A tryptophan sits on a helix of the target, a DUF1033 domain-containing protein, with a phenylalanine on the adjoining loop. Two cysteines and several acidic residues share the site, which faces a 93-residue helical minibinder.

The target: MFEIIYMKADYEPWWQFEGWEQHIIEKHSFENEAEAQSYLEGKLAELRDKFPKEKRKHDKYWAFWSEKEQCFCESCDDDLQIYHGLIWSFR

The starting binder, our first working design: SRQKIRAYKELIESGRSLLKRLESGEISAPDARQELIGLAQGLVAVASAKYLKAARSVLRLVQEMDPDDKDAAIVLIRRFRKVAGASLEEAQQ

Co-folded model of the target and the binder:
Amino acid sequence: MFEIIYMKADYEPWWQFEGWEQHIIEKHSFENEAEAQSYLEGKLAELRDKFPKEKRKHDKYWAFWSEKEQCFCESCDDDLQIYHGLIWSFR
Amino acid sequence: SRQKIRAYKELIESGRSLLKRLESGEISAPDARQELIGLAQGLVAVASAKYLKAARSVLRLVQEMDPDDKDAAIVLIRRFRKVAGASLEEAQQ
Repeated sequence: MFEIIYMKADYEPWWQFEGWEQHIIEKHSFENEAEAQSYLEGKLAELRDKFPKEKRKHDKYWAFWSEKEQCFCESCDDDLQIYHGLIWSFR
Repeated sequence: SRQKIRAYKELIESGRSLLKRLESGEISAPDARQELIGLAQGLVAVASAKYLKAARSVLRLVQEMDPDDKDAAIVLIRRFRKVAGASLEEAQQ
């Protein structure tokens, strides 16, 4: 089972802090690897078109962001960067 | 529960001070990590059932991080403050 997960949070997707699943926007499952890879490539192209900043980690995580998209954290007394995350998962 | 509210406020302020010192270069990443371990231990000690797992996770991640990784320290200080802030909001309800 191949899964492509799109999430939006104030941390990169590779941290997977407690409760991270609540930030999932889209989750797509594929039995066929080629279909999953085609979907991933399309999603990567879409996010690269929208966001100027990108980082990849551990071959399965991507983070995309724009410095314009931030949220205020009262307990932090600071603005936090919003990240659009993609996760490639295989079981 | 006024004691817990004070404890959470102190933890949040300590995290804010630590982040400023780390970002200004006033404290090194290894020293900031050691201070954050103490703060995370303090948070675990006062955490409610709802936030205990999140507080323990922060502590574990700080203990496991590369001591010289300033960017990781910054992320974990901010996460610590969010968990403490959520705990404060809960305690005030």

All structures and binding effects here are computed rather than measured, so they may be mistaken.

## Glutamine at 78

Binder R78 rests against target L80. What would you expect from R to Q at position 78? Expect roughly unchanged binding. Glutamine keeps that contact and adds target C76, so the charge seems dispensable.

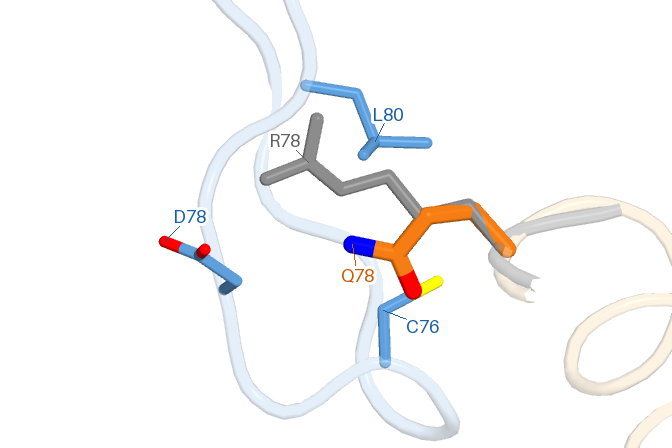
R to Q at position 78, with the old side chain gray, the new one orange, and target C76, D78 and L80 blue. Dashes in these pictures mark polar contacts in a single prediction; the text counts only contacts that most of the models share.

## Positions 78 and 85

Near R78, binder G85 grazes target S75. What do R to L at position 78 and G to N at position 85 do to the interaction? They are predicted to loosen it. Leucine touches target C76 and L80, and asparagine hydrogen-bonds to the S75 backbone, so the contacts don't explain the loss.

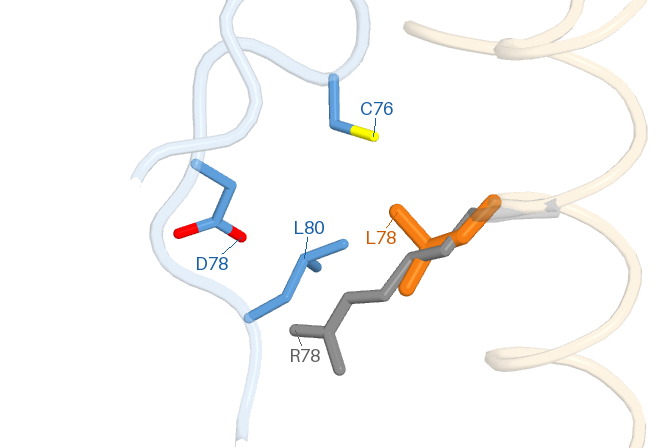
R to L at position 78, beside target C76, D78 and L80.

## Positions 72 and 76

Binder A72 brushes target W15, while binder L76 lies against W15 and F17. Would a mutant with A to M at position 72 and L to T at position 76 beat the working design? Probably not; it is predicted to fall far short. No reliable bound arrangement emerges, perhaps because methionine crowds the tryptophan.

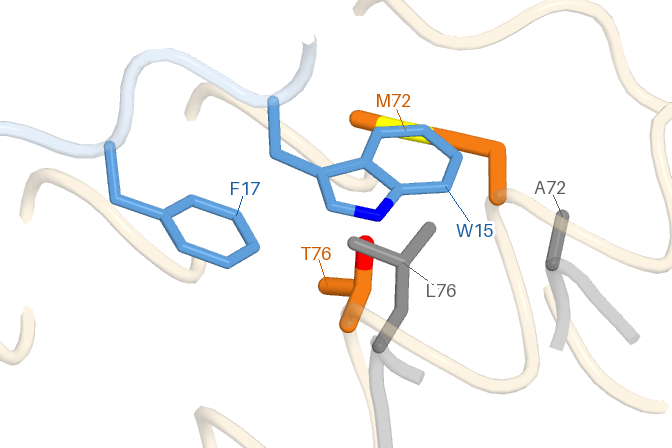
A to M at position 72 and L to T at position 76, with target W15 and F17.

## Positions 23 and 57

Binder E23 and S57 make no lasting target contact. Will the target be bound less tightly after E to K at position 23 and S to Q at position 57? No, far more tightly, by prediction. Lysine forms a salt bridge with target D78. Glutamine lies against target F17 and E18 and hydrogen-bonds to the backbone of Q16 and E18. Either replacement could drive the gain, and both enter the working design.

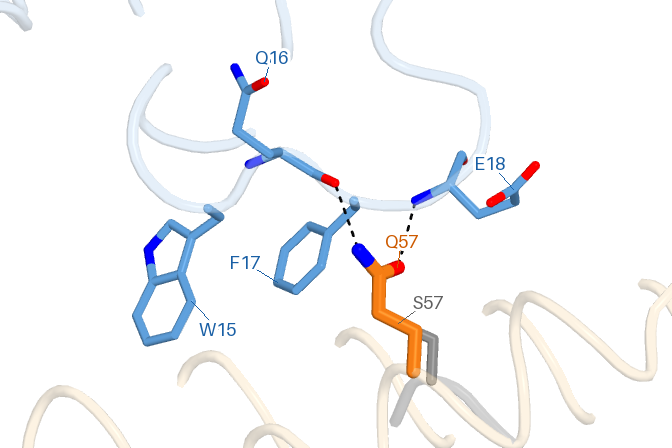
S to Q at position 57, with target W15 through E18.

## Positions 57 and 82

Binder Q57 holds the target's loop, and binder K82 pairs with target D10 and touches C73. Would Q to I at position 57 and K to I at position 82 disrupt binding? Yes, severely, in the model. Both isoleucines touch the target, but the loop hydrogen bonds and the salt bridge vanish. Nonpolar contact apparently cannot compensate.

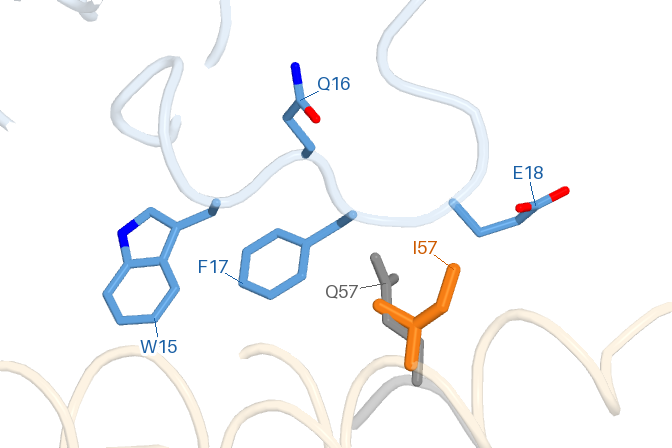
Q to I at position 57, with target W15 through E18.

## Glycine at 75

Binder V75 nestles against target W15 and F17. What would you expect from V to G at position 75? Expect much weaker binding. Glycine loses both rings and contacts elsewhere slip, suggesting that valine seats the whole interface.

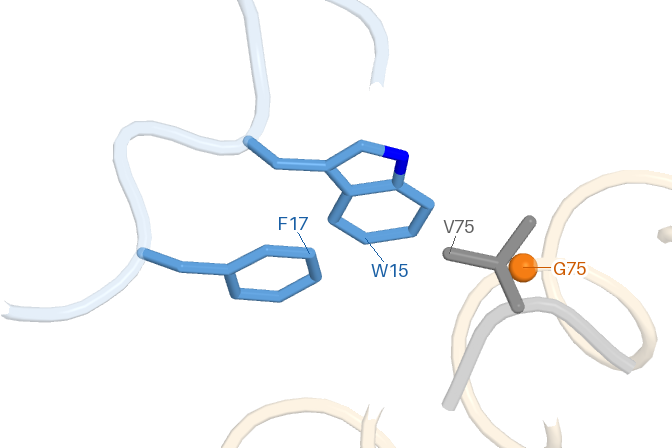
V to G at position 75, with target W15 and F17.

## Glycine at 12

Binder I12 only skims target S75. What does I to G at position 12 do? Nothing notable; the predicted interaction holds. The contact disappears, but it probably contributes little.

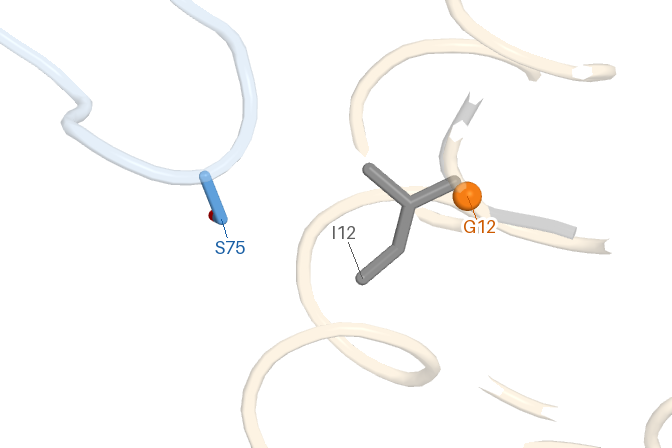
I to G at position 12, with target S75.

## Positions 53 and 79

Binder K53 touches target E18, while binder R79 leans on target F17 and hydrogen-bonds to the E18 backbone. Would K to H at position 53 with R to V at position 79 beat the working design? Probably not; predicted binding is far weaker. Histidine hardly reaches E18, and valine keeps F17 but loses the hydrogen bond, likely loosening the hold on this loop.

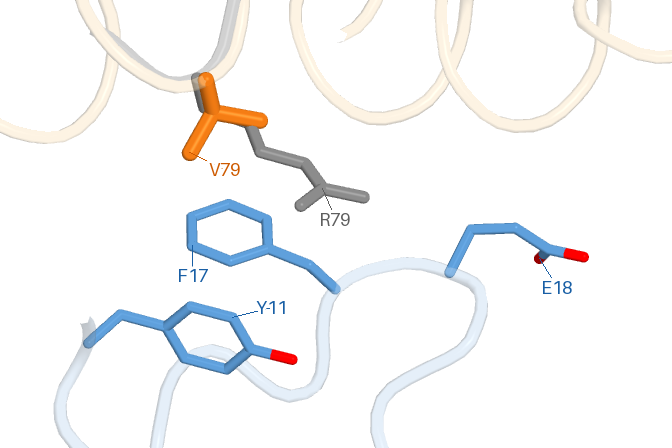
R to V at position 79, with target Y11, F17 and E18.

## Positions 76 and 81

Binder L76 meets both aromatic rings, and binder R81 hydrogen-bonds to the target backbone at S75 and C76. Will binding be less tight after L to W at position 76 and R to Q at position 81? No, about equally tight in the model. Tryptophan keeps both rings. Several polar contacts go, perhaps offset by new bonds from binder R16 to the backbone of target E74 and S75.

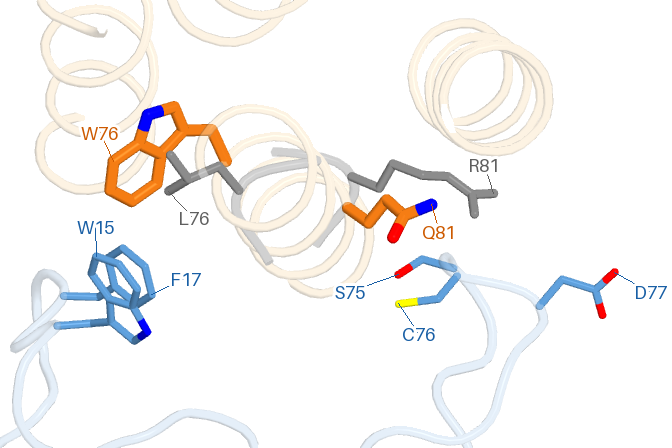
L to W at position 76 and R to Q at position 81, with target W15, F17, S75, C76 and D77.

## Another pair at 72 and 76

Binder A72 and L76 both touch target W15 in the working design. Would A to I at position 72 and L to M at position 76 disrupt binding? Yes, predicted binding weakens. The same target residues remain in contact, so the trouble may be shape, such as extra bulk at 72.

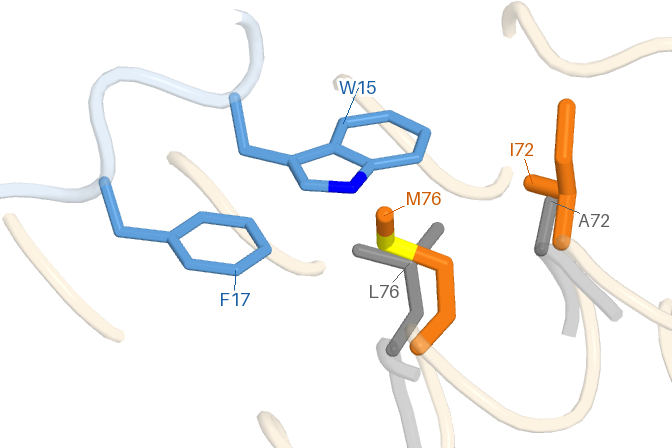
A to I at position 72 and L to M at position 76, with target W15 and F17.

## Leucine at 78

Binder R78 now pairs with target D78 as well as touching L80. What would you expect from R to L at position 78 alone? Expect similar binding. Leucine keeps L80, and binder R81 takes over pairing with D78 from binder R78 and K23. This hints that asparagine at 85 explains the earlier loss, though the background differs.

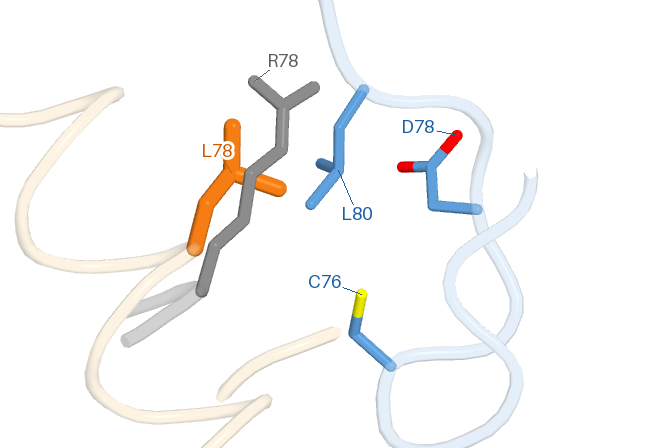
R to L at position 78, with target C76, D78 and L80.

## Positions 44 and 47

Neither V44 nor A47 of the binder stays in touch with the target. What do V to I at position 44 and A to P at position 47 do? Little; modelled binding holds, presumably because the new residues also stay off the interface.

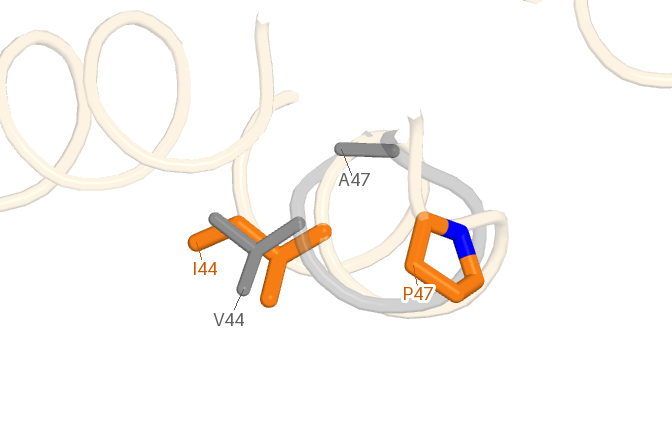
V to I at position 44 and A to P at position 47, with no target residue near enough to draw.

## Arginine at 53

Binder K53 lies against target E18. Would a mutant with K to R at position 53 beat the working design? Probably not; they are predicted to be even. Arginine forms a salt bridge with E18, but competition from water may limit its worth.

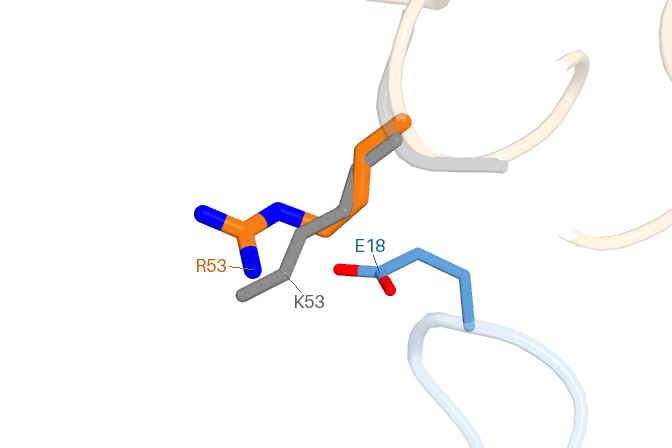
K to R at position 53, with target E18.

## Positions 16 and 57

Binder R16 pairs with target D77, and binder Q57 bonds to the loop backbone. Will the target be bound less tightly after R to K at position 16 and Q to L at position 57? Yes, far less tightly, by prediction. Lysine preserves the salt bridge, whereas leucine retains only target F17, making the missing hydrogen bonds the likelier cause.

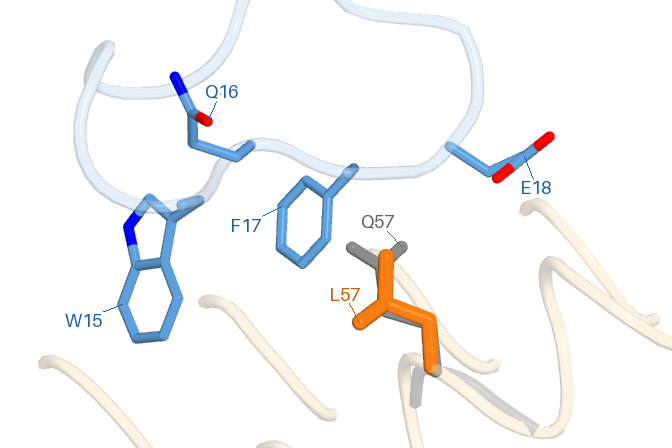
Q to L at position 57, with target W15 through E18.

## Valine at 79

Binder R79 engages target F17 and the E18 backbone. Would R to V at position 79 alone disrupt binding? Yes, computed binding drops. Valine still touches F17, so the cost probably comes from the hydrogen bond that its side chain cannot make.

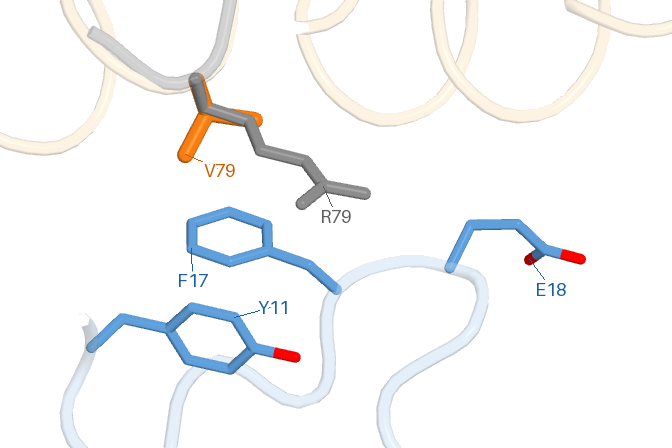
R to V at position 79, beside target Y11, F17 and E18.

## Leucine at 72

Binder A72 sets its methyl group against target W15. What would you expect from A to L at position 72? Expect much weaker binding. Leucine touches W15, but binder L76 loses that ring and binder K82 loses target C73, as though the bulk wedges the proteins apart.

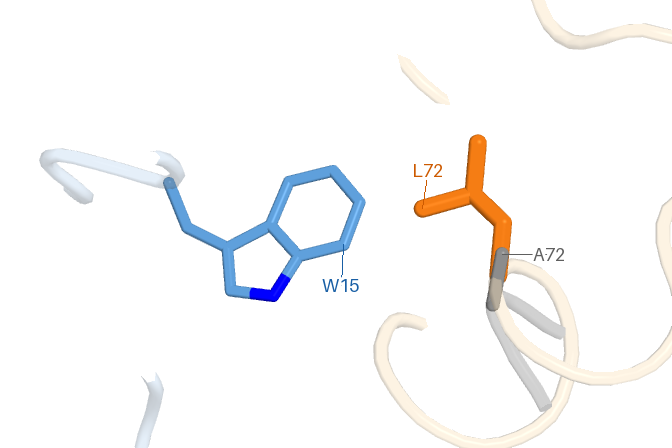
A to L at position 72, with target W15.

## Positions 61 and 81

Binder L61 touches target F17, and binder R81 bonds to target S75 and C76. What do L to V at position 61 and R to K at position 81 do? They loosen the predicted interaction. Valine contacts target W15 instead, and lysine keeps only the C76 hydrogen bond. Shorter reach at either position could be responsible.

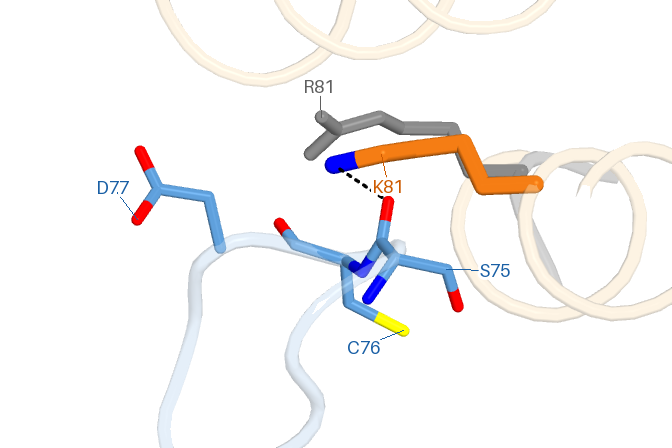
R to K at position 81, with target S75, C76 and D77.

## Histidine at 78

Binder R78 contacts target D78 and L80. Would R to H at position 78 beat the working design? Most likely, yes; predicted binding improves. Histidine hydrogen-bonds to D78 and fits against target C76, D78 and L80. Its compact ring seems to combine polar bonding with close packing, and the replacement is kept.

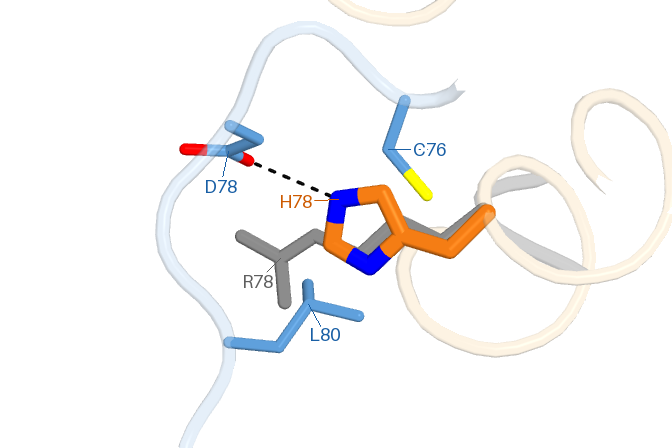
R to H at position 78, with target C76, D78 and L80.

## What the target wants

The best design carries K23, Q57 and H78, and is predicted to bind far better than the start: SRQKIRAYKELIESGRSLLKRLKSGEISAPDARQELIGLAQGLVAVASAKYLKAARQVLRLVQEMDPDDKDAAIVLIHRFRKVAGASLEEAQQ

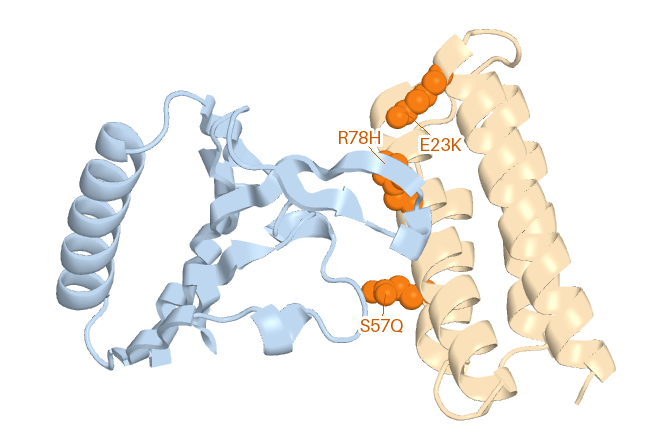
The final complex, with the target pale blue, the binder pale orange, and side chains that differ from the start as orange spheres.

The predictions favor a hydrophobic patch, binder L61, V75 and L76, against target W15 and F17, with a small alanine at binder position 72. Around it they favor long polar side chains that reach the target's backbone: binder Q57 and R79 at the F17 loop, and possibly binder R81 at target S75 and C76. Binder K23 and K82 complement target D78 and D10 respectively, though neither is tested alone, and histidine is the best residue tried at binder position 78.

They argue against adding bulk at 72, removing the side chain at 75, or trading the hydrogen bond donors at 57 and 79 for purely hydrophobic residues.